The site on the lysozyme inhibitor LprI N-terminal domain-containing protein from Moraxella poses a problem of mixed chemistry. Its largely helical surface intersperses greasy side chains with charged ones, many of them acidic, so a binder must cover nonpolar patches while leaving each charge a partner or access to water. The candidate is a 66-residue minibinder with two helices. All structures and binding effects here come from computation rather than measurement.

Target sequence: MIKLLQKSALIIALSLPFMAYANSAASLTAHEEAAVDFCSFATEGVMRIAAARQVGIDKAKLVGELNQSMGAMRSQMAAATADTLDQYWKDATERLYQEPIYDSEPDKQAFVMAVGESSFNHCLEQTLAAPKA

Starting binder: MVLSEEELAELIEELREELKEEIRRRLAEAGPGLSSEERLAIFAGVFRVVYRPLFEPLFEAELAKA

Predicted starting complex, target first:
């Protein structure tokens, strides 16, 4: 099923009518895709920080783990990107560790979910409002 | 269930790809002609739906460290 249809779809995509091509052309631009990739990755870190706060992980321990993770990641990305993420997660740590630890698991999860949504939306707004590189 | 850091990273990578797939589906559904603001709203609107499966495993992984 899948392999035969996928190979046929590849050949058909090159010769398919405009409806399939038009839908593809209305898809994510390269700039939007890069922004979604970056902002989802940045937000995943923010959600981990929020979760760490809500389960009571000591702030100094969290910062130490963050520094270790950044050290491991810096060789895998552009220096400017790594610096941006490091600042983004350090700033998030300061903000999120000032928030209360909620009493119930549903409230803790709602907090992390709201933080994740807010972080992703804010990141997209900043990244997609900026000129293309 | 408590996922290992590797299993959590794999889940996260899958959700990142699913996020882009769901965005593409909704853009195709909406069709061409959306403003930048309308496109941004679609991107933001799918995050919670796609990332919902992450929250419980994420809490359990962080709790295991505590």
């Amino acid at each position: 099923m899948i392999k035969l249809l996928q190979k046929s779809a590849l050949i058909i995509a090159l010769s398919l009518p405009f409806m399939a091509y038009a839908n593809s052309a209305a898809s994510l631009t390269a700039h939007e895709e890069a922004a979604v990739d970056f902002c989802s990755f940045a937000t995943e870190g923010v959600m981990r920080i929020a979760a760490a706060r809500q389960v009571g992980i000591d702030k100094a321990k969290l910062v130490g783990e963050l520094n270790q993770s950044m050290g491991a990641m810096r060789s895998q990305m552009a220096a400017a990107t790594a610096d941006t993420l490091d600042q983004y997660w350090k700033d998030a740590t300061e903000r999120l560790y000032q928030e209360p630890i909620y009493d119930s698991e549903p409230d803790k999860q709602a907090f992390v979910m709201a933080v994740g949504e807010s972080s992703f939306n804010h990141c997209l707004e900043q990244t997609l409002a900026a000129p293309k590189a | 269930m408590v996922l290992s850091e590797e299993e959590l990273a794999e889940l996260i990578e899958e959700l990142r790809e699913e996020l882009k797939e769901e965005i593409r589906r909704r853009l195709a559904e909406a069709g061409p002609g959306l403003s930048s603001e309308e496109r941004l709203a679609i991107f933001a609107g799918v995050f919670r739906v796609v990332y919902r499966p992450l929250f419980e495993p994420l809490f359990e992984a962080e709790l295991a460290k505590a």

Each round alters the running best, initially this starting binder, and substitutions carry forward only when they improve on it.

Round 1 changes binder Leu27 to His in the first helix, and predicted affinity falls sharply. Leucine rests against target Ser27 and Leu28. Histidine keeps the Leu28 contact and hydrogen-bonds to the Ser27 backbone, but binder Lys20 loses its salt bridge to target Glu33. The polar ring may fit this edge poorly.

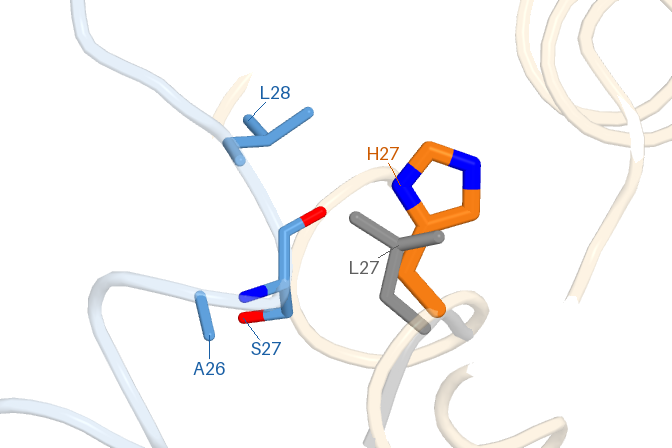
Leu27 to His beside target Ser27 and Leu28, with the old side chain gray, the new one orange and target residues blue. Dashes in these pictures mark polar contacts in a single prediction; some don't hold up in repeat predictions, and the text doesn't count them.

With Ala44 to Asn, in the second helix, predicted binding is essentially unchanged. Alanine only grazes target Phe120, Asn121 and Leu124, and asparagine's firmer contact with Asn121 brings no evident benefit.

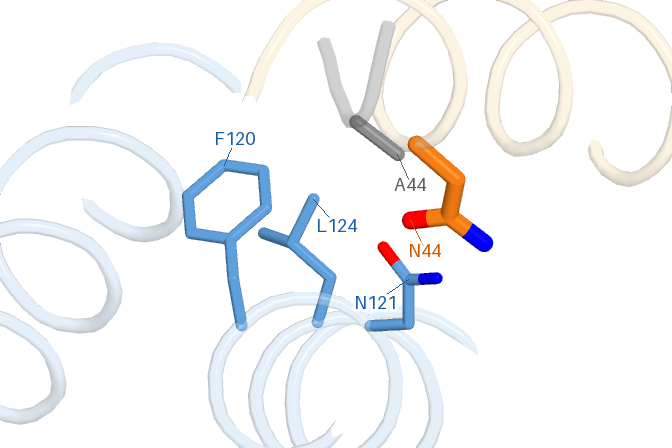
Ala44 to Asn near target Phe120, Asn121 and Leu124.

Next door, Phe43 to Met is predicted to boost binding. The ring touches target Leu28, Glu32, Leu124 and Leu128, whereas methionine keeps only Glu32. Local contacts do not explain the gain, though a flexible chain may let the helices settle more comfortably. This becomes the running best.

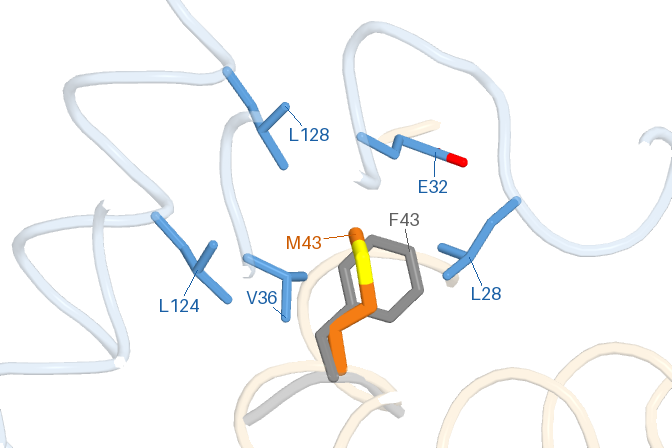
Phe43 to Met among target Leu28, Glu32, Leu124 and Leu128.

Round 4 tries Phe55 to Pro in the second helix, and predicted affinity holds about level. Both residues meet target Gln109 and Val112, while proline trades Glu105 and Lys108 for Met47 and Met113. These nonpolar contacts may offset proline's usual cost in a helix. Phe55 stays.

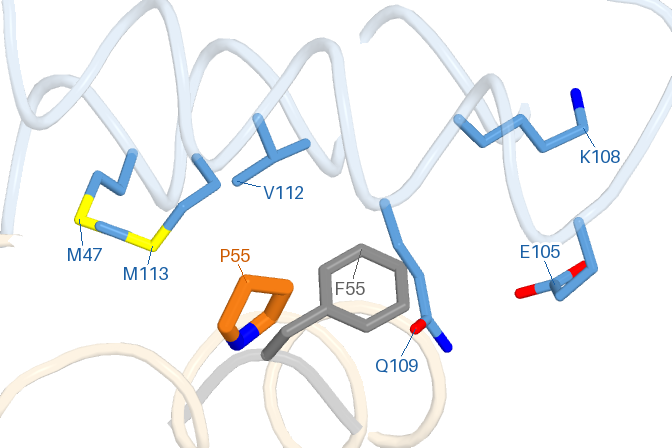
Phe55 to Pro with target Met47, Gln109, Val112 and Met113.

Combining Phe55 to Asp with Glu62 to Gln gives a far poorer predicted binder. Aspartate makes a backbone hydrogen bond with target Gln109 but brings a charge against Met113. Glutamine gives up glutamate's salt bridge to target Arg48 and its other steady contacts, and the binder shifts. Either substitution could be responsible.

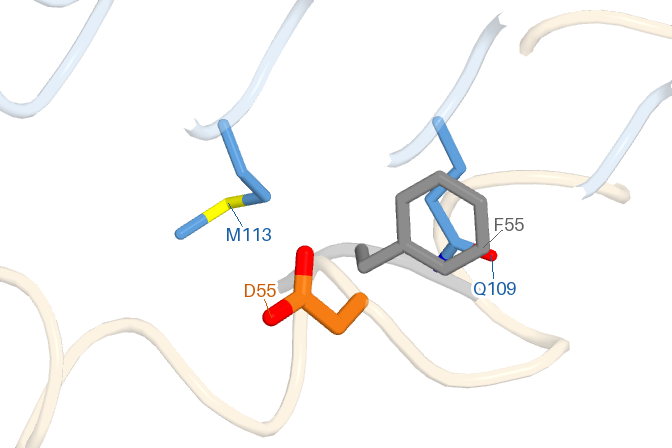
Phe55 to Asp near target Gln109 and Met113, with the old binder overlaid on the new pose.

In round 6, Phe47 to Tyr with Leu58 to Phe comes out far behind in the prediction. In the second helix, position 47 still meets target Thr43, Met47, Gly116 and Phe120, adding Glu117, and position 58 still meets Met47 and Arg48. The contacts reveal little, though a buried hydroxyl or extra bulk could be costly.

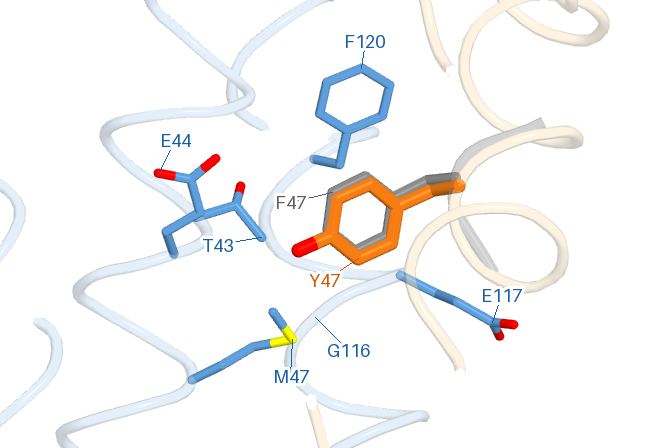
Phe47 to Tyr among target Thr43, Met47, Glu117 and Phe120.

Predicted binding is reduced by Arg39 to Phe, early in the second helix. Arginine hydrogen-bonds to the backbone of target Ser27 and pairs with Glu32. The ring lies against target Glu32 and Leu128, apparently an inadequate replacement for those polar links.

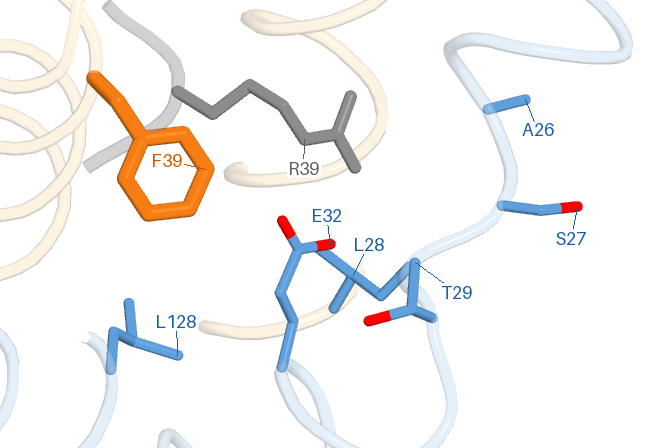
Arg39 to Phe beside target Ser27, Glu32 and Leu128.

Trimming Leu19 to Ala in the first helix leaves predicted affinity about the same. Leucine's contact with target Phe120 disappears and alanine finds no steady partner, suggesting that this contact is dispensable. The running best keeps leucine.

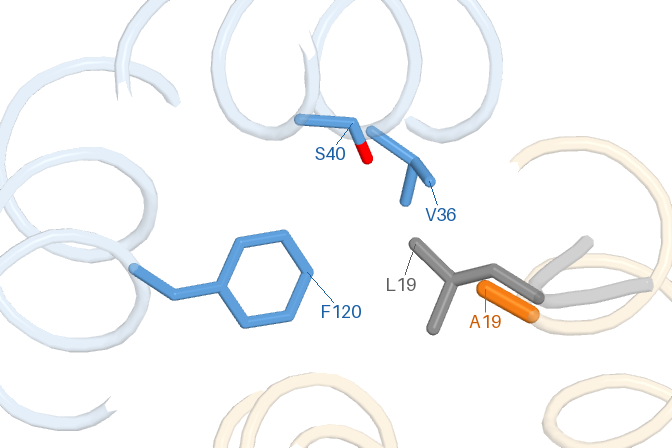
Leu19 to Ala near target Val36, Ser40 and Phe120.

Round 9 pairs Ala44 to Asn with Leu63 to Arg, and the prediction is roughly a tie. Position 44 touches target Asn121 either way. Late in the second helix, arginine preserves leucine's contact with target Val55 and adds a salt bridge to Glu105, without a net gain for the pair. Neither is adopted here.

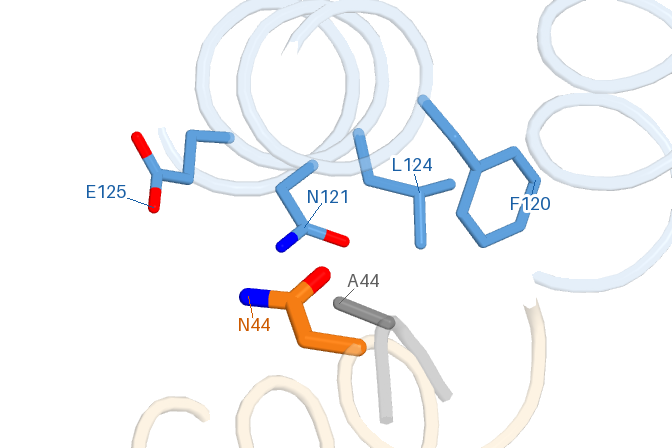
Ala44 to Asn with target Phe120, Asn121, Leu124 and Glu125.

Leu58 to His is predicted to diminish binding greatly. Leucine nestles against target Met47 and Arg48, but histidine holds no lasting contact and the binder moves. A polar ring seems ill suited to the greasy surface of methionine and arginine's carbon stem.

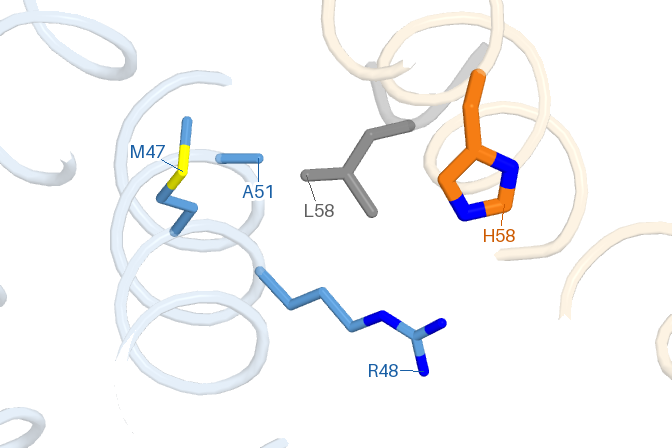
Leu58 to His beside target Met47, Arg48 and Ala51.

At the binder's tail, Ala66 to Glu makes predicted affinity fall. Both residues merely skim target Val55 and Ile57, with glutamate also near Gly56. Contacts rearrange around binder Phe55, but no clear cause emerges.

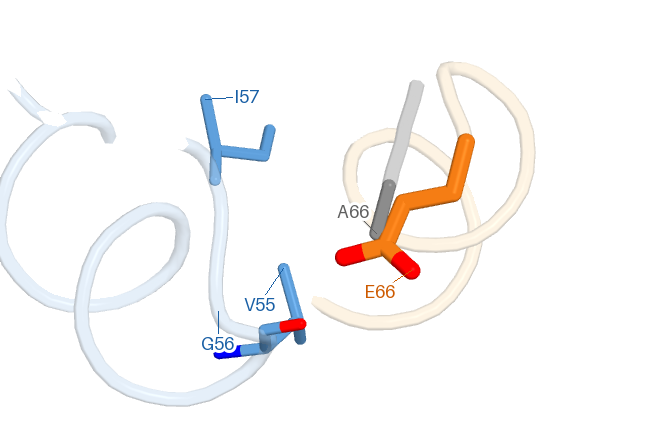
Ala66 to Glu near target Val55, Gly56 and Ile57.

Round 12 changes Glu5 to Phe, early in the first helix, and predicted binding is much reduced. The salt bridge to target Arg48 gives way to contacts with Ala51, Ala52, Val55 and Ile57. The binder repositions and its Lys20 parts from target Glu33, so the new greasy contacts may come at the expense of overall fit.

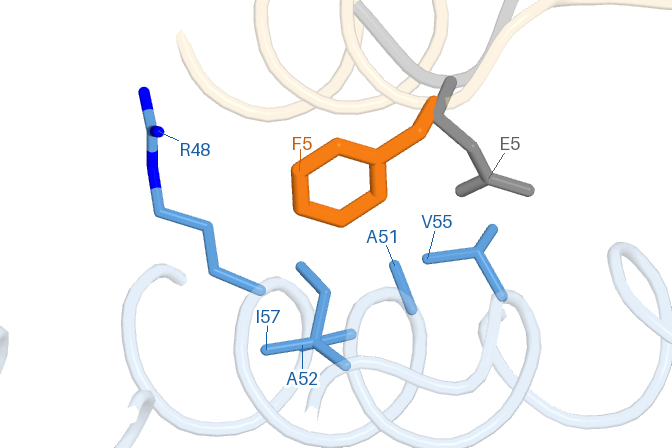
Glu5 to Phe with target Arg48, Ala51, Ala52, Val55 and Ile57, the old binder overlaid on the new pose.

Together, Tyr51 to Arg and Phe59 to His, both in the second helix, yield a much poorer predicted binder. Tyrosine's hydrogen bond to target Glu44 is lost as arginine lies against Met47 and Met113. Histidine abandons phenylalanine's contacts with target Val55, Glu105 and Lys108, and the pose changes. Their separate costs are unknown.

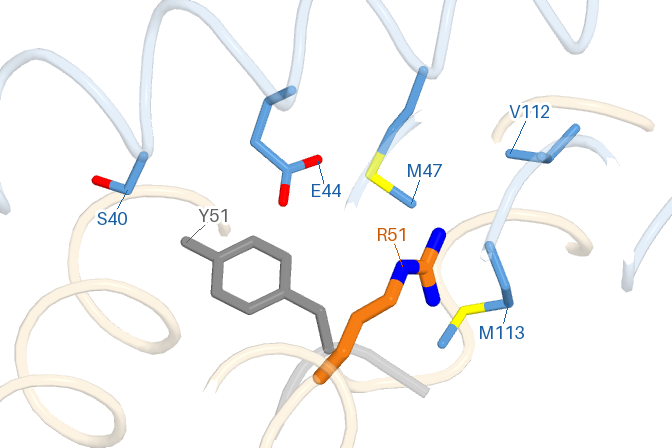
Tyr51 to Arg among target Glu44, Met47 and Met113.

Arg24 to Tyr, in the first helix, comes out behind in the prediction. Arginine leans on target Ser27 and Leu28 and forms a salt bridge with Glu33. Tyrosine only brushes this region and cannot pair charges, which plausibly explains the loss.

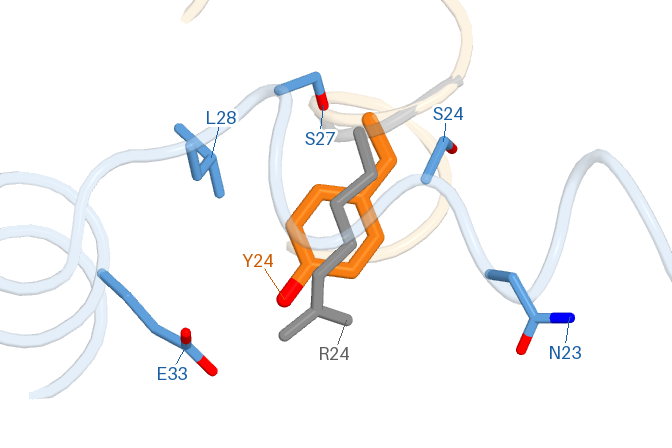
Arg24 to Tyr near target Ser27, Leu28 and Glu33.

Round 15 combines Ile12 to Glu with Leu63 to Arg, and predicted affinity rises. In the first helix, glutamate retains isoleucine's contact with target Glu44, despite their like charges, and gains a salt bridge to Arg48. Arginine again keeps target Val55 and pairs with Glu105. The tie in round 9 hints that Glu12 matters, but it is never tested alone. Both substitutions join the running best.

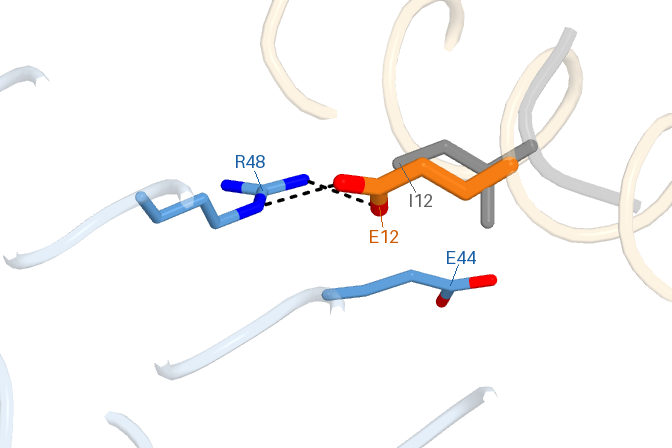
Ile12 to Glu beside target Glu44 and Arg48.

Glu5 to Tyr is predicted to diminish binding. Tyrosine scarcely reaches target Arg48, where glutamate forms a salt bridge. That pairing appears useful even with binder Glu12 engaging the same arginine.

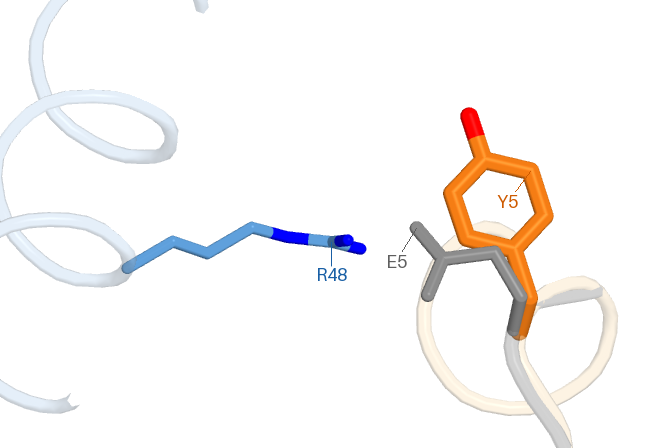
Glu5 to Tyr beside target Arg48.

With Leu40 to Phe and Phe59 to His, predicted affinity falls. Position 40, in the second helix, keeps its contacts with target Leu124 and Glu125. Histidine loses phenylalanine's hold on a patch including target Ala51, Val55 and Val112, and the binder shifts. This echoes round 13 and casts suspicion on His59, though neither round isolates it.

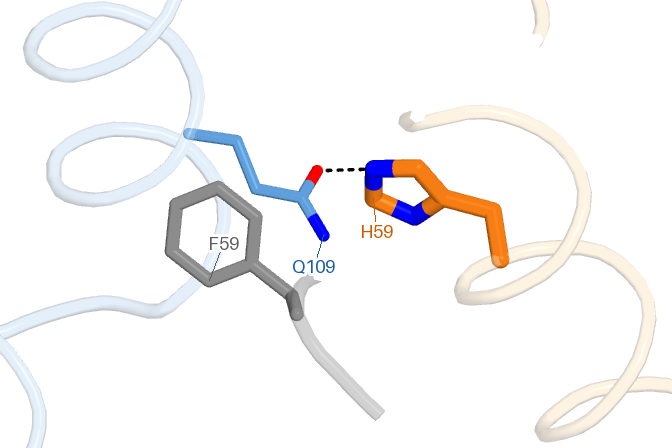
Phe59 to His near target Gln109, with the old binder overlaid on the new pose.

Round 18 tries Leu40 to Asn, and predicted binding is about unchanged. Leucine sits against target Leu124 and Glu125, while asparagine makes only glancing contact with Leu124 and Leu128. Close packing here seems optional, and the substitution is not kept.

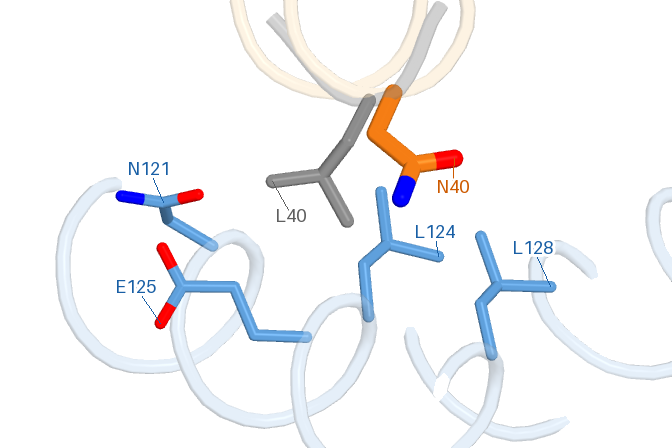
Leu40 to Asn near target Leu124, Glu125 and Leu128.

The overall best is the round 15 design, carrying Ile12 to Glu, Phe43 to Met and Leu63 to Arg. It is a far better predicted binder than the start, and its interface is modelled with confidence.

Final binder: MVLSEEELAELEEELREELKEEIRRRLAEAGPGLSSEERLAIMAGVFRVVYRPLFEPLFEAERAKA

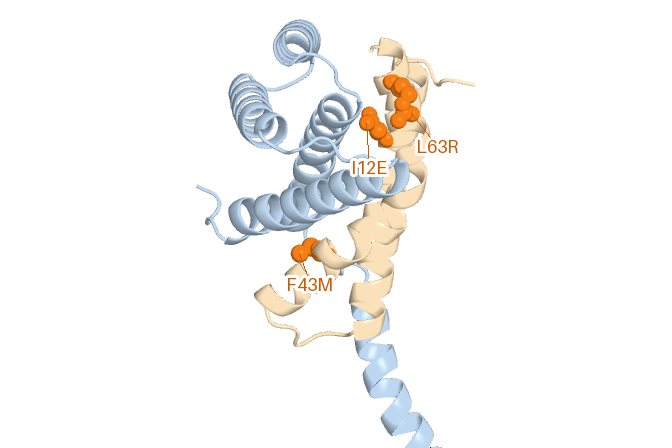
The final complex, with the target pale blue, the binder pale orange and side chains that differ from the start as orange spheres.

Against this target, the predictions favor a nonpolar core flanked by matched charges. Binder Phe47, Leu58 and Phe59 cover the surface around target Phe120, Met47, Ala51 and Val112, while binder Tyr51 hydrogen-bonds to target Glu44. Leucine is clearly preferred to histidine at 58, though the evidence for the other three comes from paired substitutions. Position 55 accepts phenylalanine or proline, and 43 does better with flexible methionine than with phenylalanine.

Around that core, the predictions favor binder Arg24 and Arg39 facing target Glu33 and Glu32, and binder Glu5 facing target Arg48. Binder Glu12 and Arg63 help as a pair, reaching target Arg48 and Glu105. Binder positions 19, 40 and 44 tolerate the small or polar replacements tried. The changes to avoid are trading salt bridges for aromatic rings, bringing polar groups into the core, and placing histidine at 27 or glutamate at 66.